# Side-chain swaps in a minibinder against a PEP-CTERM protein

The target was a PEP-CTERM sorting domain-containing protein from Chitinibacteraceae.

Target sequence: MKLLKKLVSASFLLTAFVSAQAAVYDFGSLSTLKTISANVNPGDVNDTFAFSLGQQSNVTGAAVSVLFANPFNPSVPLLNLSNGKVELFRADNSFVNSFTFDNKAQAGTAFNGLAAGSYFFKVTGKADGAFGGSYTLSSAAVTAPVPEPETYALMGMGLVGLLAARRRKAQQAA

Starting binder sequence: QGIFTEEQKEKFRQLIEMWKNDKNRKRFISNLQKFFEEAPKEEGKPFSKEEEELYEEILEAAQ

Predicted starting complex, target first:
Amino acid sequence: MKLLKKLVSASFLLTAFVSAQAAVYDFGSLSTLKTISANVNPGDVNDTFAFSLGQQSNVTGAAVSVLFANPFNPSVPLLNLSNGKVELFRADNSFVNSFTFDNKAQAGTAFNGLAAGSYFFKVTGKADGAFGGSYTLSSAAVTAPVPEPETYALMGMGLVGLLAARRRKAQQAA
Amino acid sequence: QGIFTEEQKEKFRQLIEMWKNDKNRKRFISNLQKFFEEAPKEEGKPFSKEEEELYEEILEAAQ
């Protein structure tokens, strides 16, 4: 009966504090790997992460959430984010692609061949831990050469591909 | 001997650092403080020295 009373009390407190929440973040140009950790109160999450591309690029996005169970009642999370999803949109709100994420391993995808312009990620989910939820979103961009016949011939000479490979080296945590 | 495992204590340290300067810190840190205050009663034993230090960090973050 103590466990049932604790579960009911936690559910009541969650209901009392549940709200929709939205934050706006800015990654900027993605010239280096950018990482933002978001801490959220219990409730629905609808956060945006703006960025811009100066030229055609391949963008990676990656996310992971935190699960922290109550040490005295492991079936009850203190922190959790369920139904984690990252969607990429262009500034005109056209959809590009999406991926889901959870607390087990960093999930992500590549968004290839994006034209120069303004974009945003939208992160949705439900912070259903008794104390809320937390997640981390990371993103980087690498210049994506246009695959034209002339460009393909130059890559056949081996030089262009070597130059593109060196752009892979980016290590920055802020 | 303490109430929490070493892994759990390290996670508590990470949570304190993650939230102590956050815009949503008030609700989270207050909930964590209350959780720590009940832990000795739930387990029927006192904090270890390290757990007392964690509790003091939580109290400081709650200001």

All structures and changes in binding described here were predicted by a computational model, and none was measured.

## F12H, R27S and E42D

The variant with F12H, R27S and E42D ranked far lower than the starting binder. In helix 1 of the binder, F12 had packed against target F68, and in helix 2, R27 had rested on target N41, while E42 had no steady partner. No reliable bound arrangement emerged for the variant. A more polar ring at 12 or a shorter side chain at 27 may have cost packing, but the effects could not be separated. The starting binder remained the parent sequence.

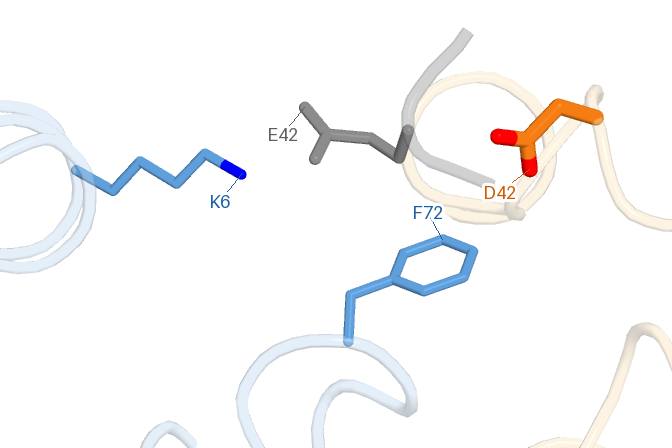
E42D near target K6 and F72, with the variant laid onto the earlier pose, the old side chain in gray, the new one in orange and target residues in blue. Only one of the repeated predictions is pictured each time, with dashes for its possible hydrogen bonds; the description keeps to bonds found in a majority of the models.

## W19F, F35Y and E43Q

Computed binding went up with W19F, F35Y and E43Q. In helix 1, the smaller F19 kept the tryptophan's contacts with target N39 and L79 and added F131. In helix 2, Y35 gave up target P71 but still packed against N70, F72, L78 and F131, and it gained a hydrogen bond to N70. Tyrosine plausibly suited this site by offering a ring to the hydrophobic residues and a hydroxyl to the amide.

Q43 lay against target F72 as the glutamate had, and binder F12 now reached target L78. No swap could be credited alone, and all three entered the parent sequence.

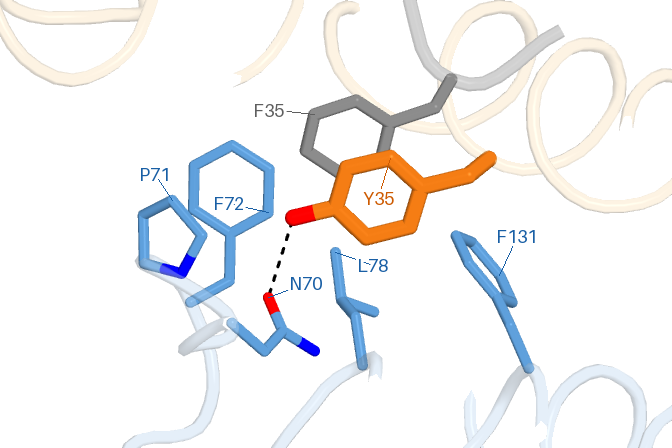
F35Y among target N70, P71, F72, L78 and F131.

## R27Y

R27Y, made alone, came out ahead in the prediction. The arginine in helix 2 had packed against target N41 and formed a hydrogen bond with it. The tyrosine kept the packing, extended it to P42 and made a hydrogen bond to the backbone of target F131. A rigid ring with a polar tip probably bridged these two target loops better than a flexible charged chain.

Target N41 found a new hydrogen-bond partner in binder N24. Binder M18 also gained packing on target N39, while L15 lost target L79. The swap was carried forward.

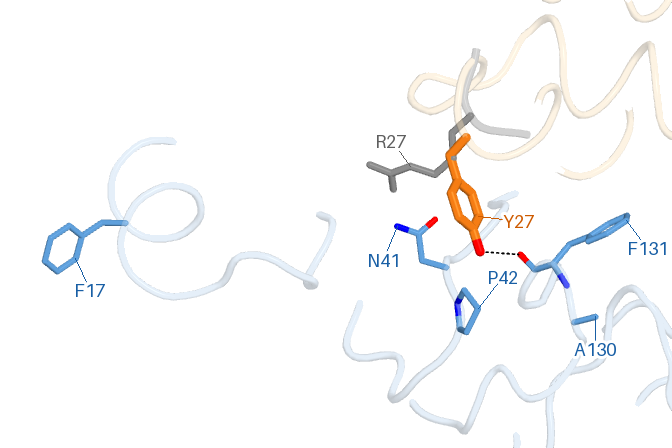
R27Y with target N41, P42, A130 and F131.

## N31Q and Q43S

With N31Q and Q43S, both in helix 2, the variant scored above the parent sequence. Neither position changed partners: residue 31 still lay against target F131 and residue 43 against F72. The new contact came from binder E42, which now packed on F72 as well. Glutamine's extra methylene may have covered F131 better, or the small serine may have left room around F72, but the contacts did not settle the matter. Both swaps were kept.

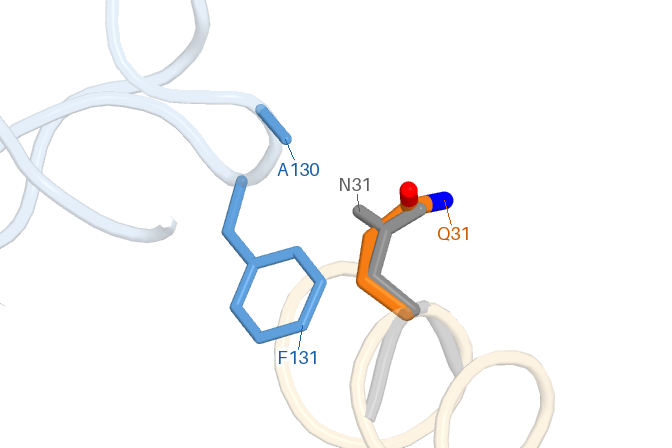
N31Q beside target A130 and F131, with the old binder laid onto the new pose.

## L32N and E42D

Combining L32N with E42D sent computed binding sharply down. In helix 2, L32 had only grazed target F131, and E42 had leaned on F72. The model could not place the variant with confidence. Leucine may have supported the binder's own hydrophobic core, a role that asparagine fills poorly, and aspartate has less reach than glutamate. Both new residues also tend to favor helices less. The parent sequence was retained.

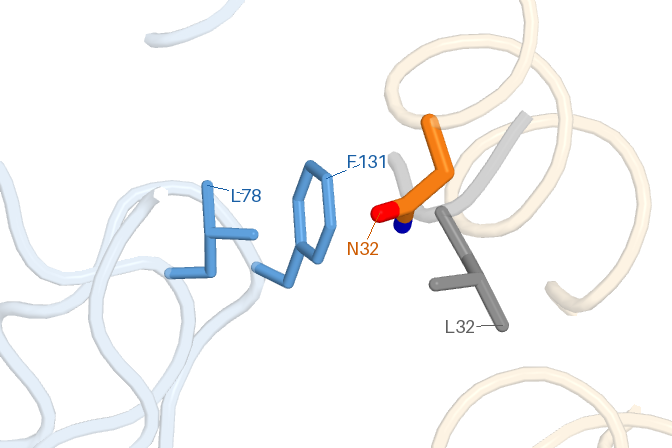
L32N near target L78 and F131.

## Q8N and F19Y

The Q8N and F19Y variant ranked lower. In helix 1, Q8 had packed against target P71, whereas the shorter N8 merely brushed P71 and F68. Y19 held on to target N39 but lost L79 and F131, suggesting that a hydroxyl fitted poorly in this hydrophobic spot.

Binder Y27 also lost its hydrogen bond to the target backbone, and F28 lost target N39 and V40. New contacts from binder L15 to target L79, and from N24 to target N39 and N41, apparently did not compensate. Neither swap was adopted.

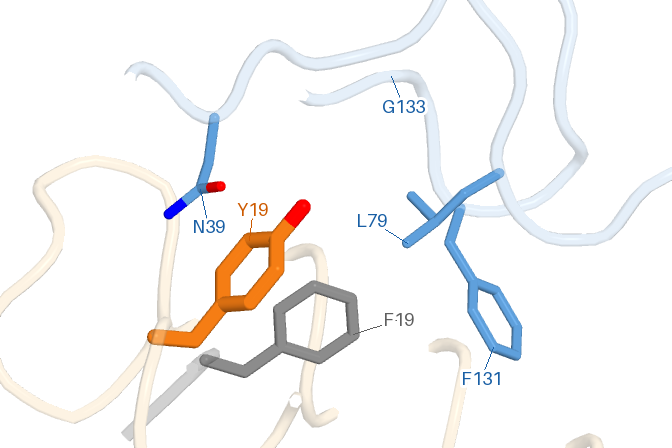
F19Y with target N39, L79, F131 and G133.

## F4M and F28L

F4M together with F28L fell far behind in the prediction. F4, in the binder's N-terminal loop, had covered target P71 and F72, and F28 in helix 2 had rested on the strand residues N39 and V40. The variant had no dependable pose and was dropped. Both replacements were still hydrophobic, so the flat shape of a ring may have mattered at one or both sites.

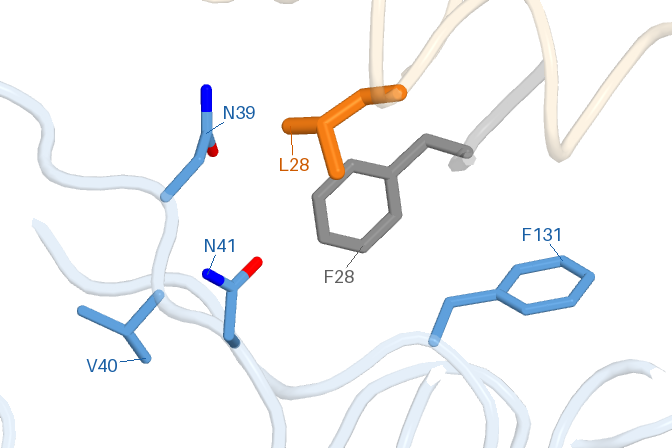
F28L beside target N39, V40, N41 and F131.

## Q14V and L32S

The variant carrying Q14V and L32S scored far below the parent sequence. Q14 in helix 1 had no lasting target contact, while V14 touched target L163. S32 only skimmed target F131, much as the leucine had.

The binder shifted, however. Its F19 lost target L79 and F131, and M18 lost N39, although Q8, K11 and L15 gained contacts with target F68, the L67 backbone and L79, respectively. A polar residue at 32 may again have unsettled the fold, though V14 could also have encouraged the shift. The swaps were discarded.

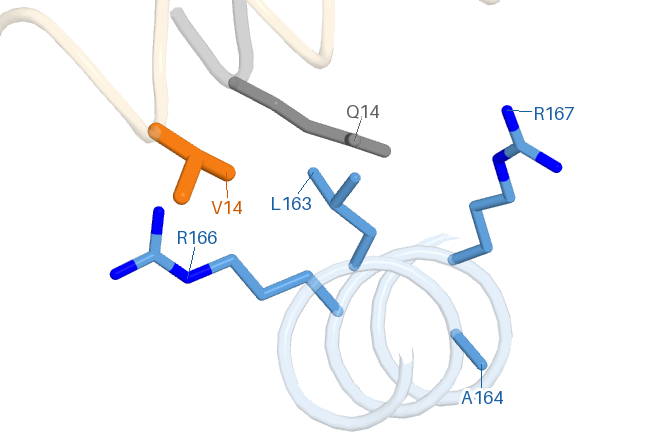
Q14V near target L163, A164, R166 and R167.

## I3V

I3V left computed binding essentially unchanged. In the N-terminal loop, valine packed against target F72 just as isoleucine had, so the extra carbon appeared to contribute little. The parent sequence kept I3.

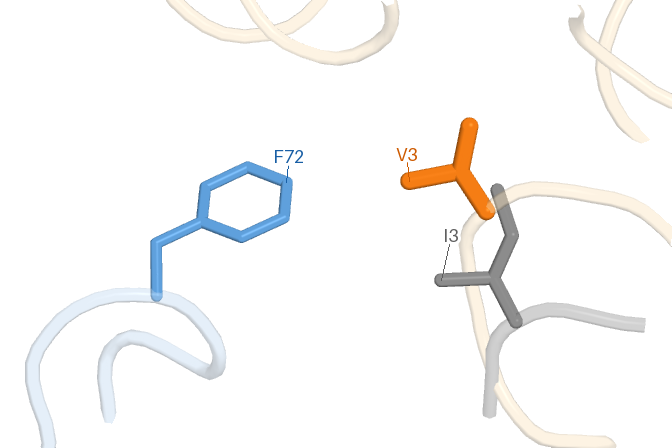
I3V against target F72.

## F12W and M18Y

Computed binding dropped steeply with F12W and M18Y, both in helix 1. F12 had fitted against target F68, P71 and L78, and M18 against N39. No convincing complex was predicted after the swaps. The larger indole may have crowded the first site, or a stiff tyrosine may have failed to follow the surface as methionine did. Neither was kept.

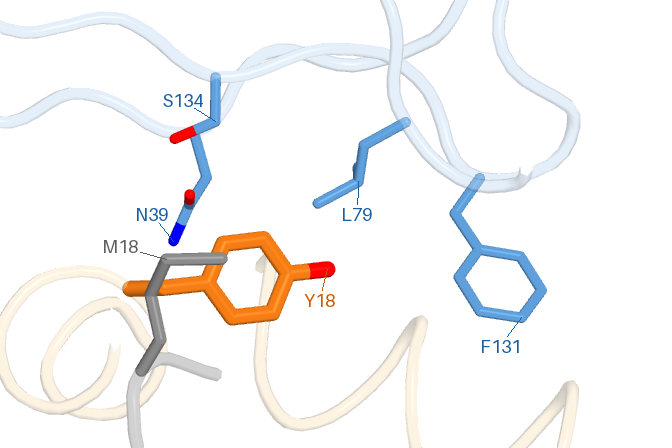
M18Y near target N39, L79, F131 and S134, with the variant laid onto the earlier pose.

## E10D and F12V

Pairing E10D with F12V produced a variant that ranked much lower. Position 10 in helix 1 had no steady target contact with either acid. V12 made only glancing contact with target F68 and no longer reached P71 or L78, and binder Y35 lost both its packing and its hydrogen bond with target N70.

Valine was probably too small to fill the site. Together with the histidine and tryptophan variants, this suggested a need for phenylalanine's particular size and nonpolar face, although each had carried other swaps. The parent sequence stood.

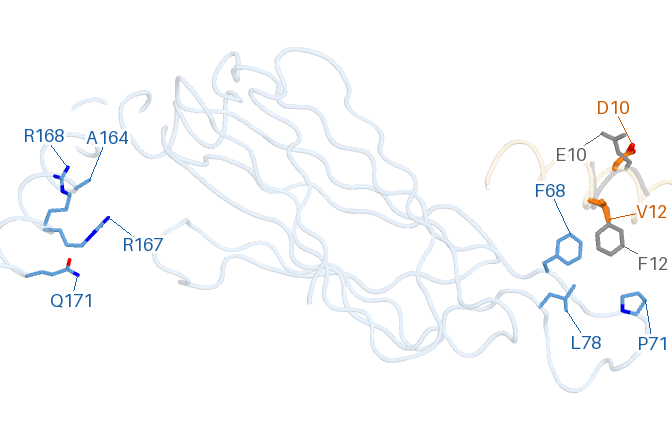
F12V and E10D, with target F68, P71, L78, A164, R167, R168 and Q171.

## F4Y, L32S and S43D

F4Y, L32S and S43D together came out far behind in the prediction. F4 had packed on target P71 and F72, S43 had touched F72, and L32 had lain at the fringe of F131. The variant's placement was too uncertain to yield new contacts. Added polarity beside the target's F72 ring could have been costly, but L32S had already appeared in another steep decline and might have sufficed. None was carried forward.

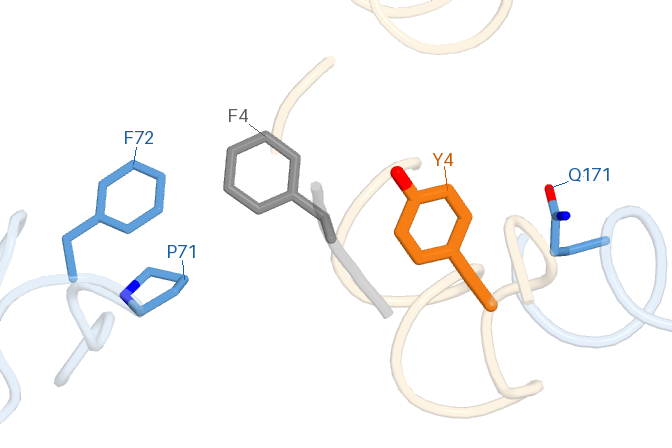
F4Y near target P71, F72 and Q171, with the variant laid onto the earlier pose.

## L15I, F28Q and S43P

A variant with L15I, F28Q and S43P scored well below the parent sequence, by a large margin. I15 in helix 1 kept target F68 and added L79. Q28 traded the ring's packing on target N39 and V40 for a hydrogen bond to N41, and P43 lost steady contact with F72.

The binder moved, separating its I3 from target F72 and breaking the hydrogen bond and packing between D22 and target N39. Loss of the ring at 28 was a plausible cause, as was distortion of helix 2 by proline. The parent sequence was unchanged.

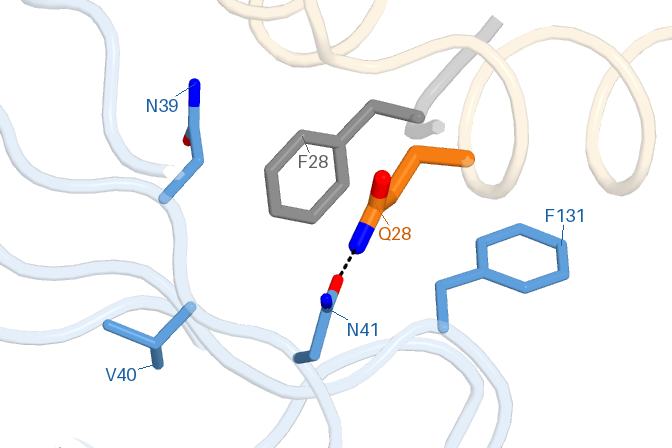
F28Q beside target N39, V40, N41 and F131.

## E10K and E50N

With E10K and E50N, the variant ranked about level with the parent sequence. Neither position 10 in helix 1 nor position 50 in helix 3 held a steady target contact before or after, which probably explained why even a charge reversal was tolerated. The swaps were not retained.

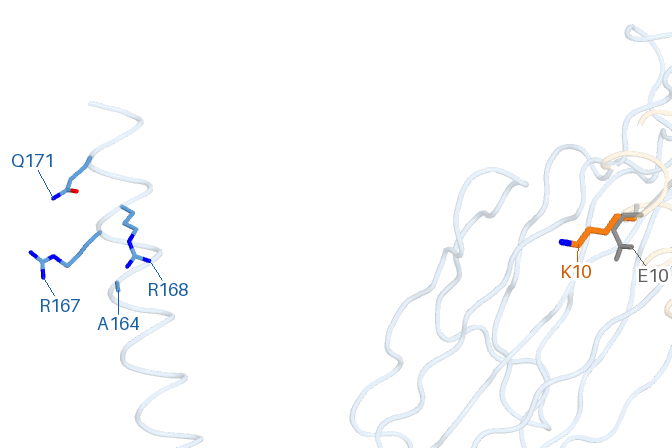
E10K near target A164, R167, R168 and Q171.

## Q8N and E42I

Q8N combined with E42I lowered computed binding greatly. Q8 had packed against target P71 and E42 against F72, and the variant could not be positioned reliably. Like aspartate, isoleucine branches closer to the backbone than glutamate and may have lacked the reach or flexibility to lie along F72. Q8N had also featured in an earlier decline, so the cause remained ambiguous. Both swaps were left out.

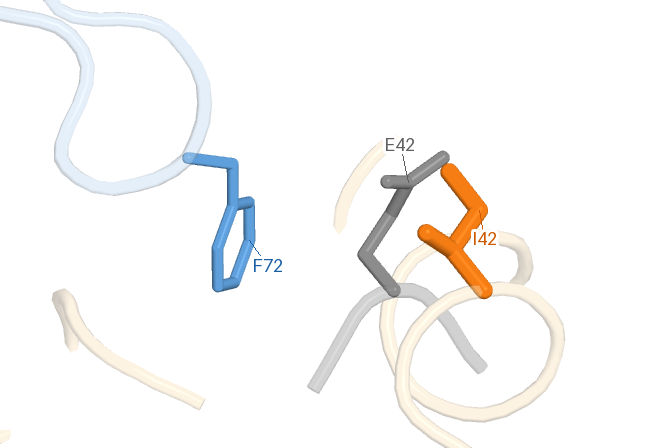
E42I beside target F72, with the variant laid onto the earlier pose.

## A39V

A39V made no appreciable difference in the prediction. The valine in helix 2 packed on target F72 as alanine had, but binder Y35 and E42 lost their contacts with that ring. The added bulk seemed to displace its neighbors' packing without a net gain, and A39 stayed.

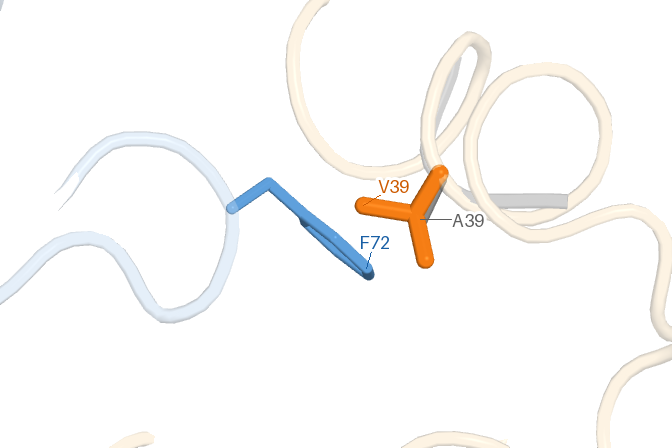
A39V against target F72, with the old binder laid onto the new pose.

## The resulting design

The best design was the one reached with N31Q and Q43S. Relative to the start, it carried W19F, R27Y, N31Q, F35Y and E43S. It ranked far higher than the starting binder, and its interface was predicted with confidence.

Final binder sequence: QGIFTEEQKEKFRQLIEMFKNDKNRKYFISQLQKYFEEAPKESGKPFSKEEEELYEEILEAAQ

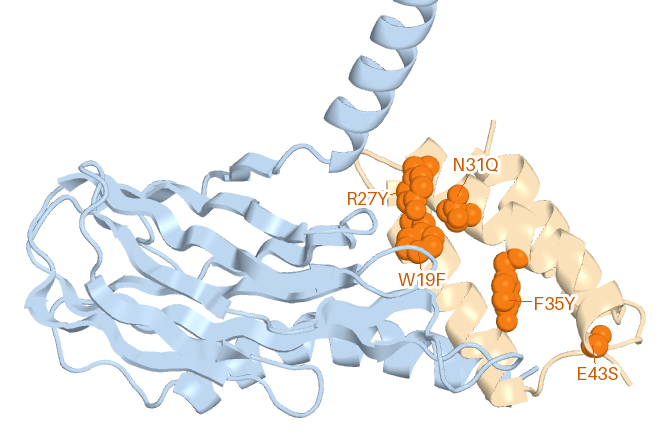
The whole final complex, with the target in pale blue, the binder in pale orange and the side chains that differ from the start as orange spheres.

## What the target favored

The predictions favored a binding face rich in aromatic rings. Phenylalanine suited the largely nonpolar sites: binder F4 on target P71 and F72, F12 on F68, P71 and L78, F19 on N39, L79 and F131, and F28 on N39 and V40. Tyrosine suited sites with a hydrogen-bond partner in reach, Y27 finding the target's F131 backbone and Y35 its N70. Binder D22 and N24 added hydrogen bonds to target N39 and N41.

Around these, the favored design used long side chains at binder positions 8, 11, 18, 31 and 42, leucine at 15 against target F68, and small residues at 39 and 43 beside target F72. Valine at 3 or 39, and the paired swaps at the noncontacting positions 10 and 50, were tolerated without benefit.

The predictions disfavored variants that replaced F4, F12 or F28, added a hydroxyl at 19, shortened Q8 or E42, or put aspartate or proline at 43. Every variant with a polar residue at 32 also fell far behind, although L32 hardly met the target. These warnings all came from combined swaps, so they marked risks without establishing the cost of any single change.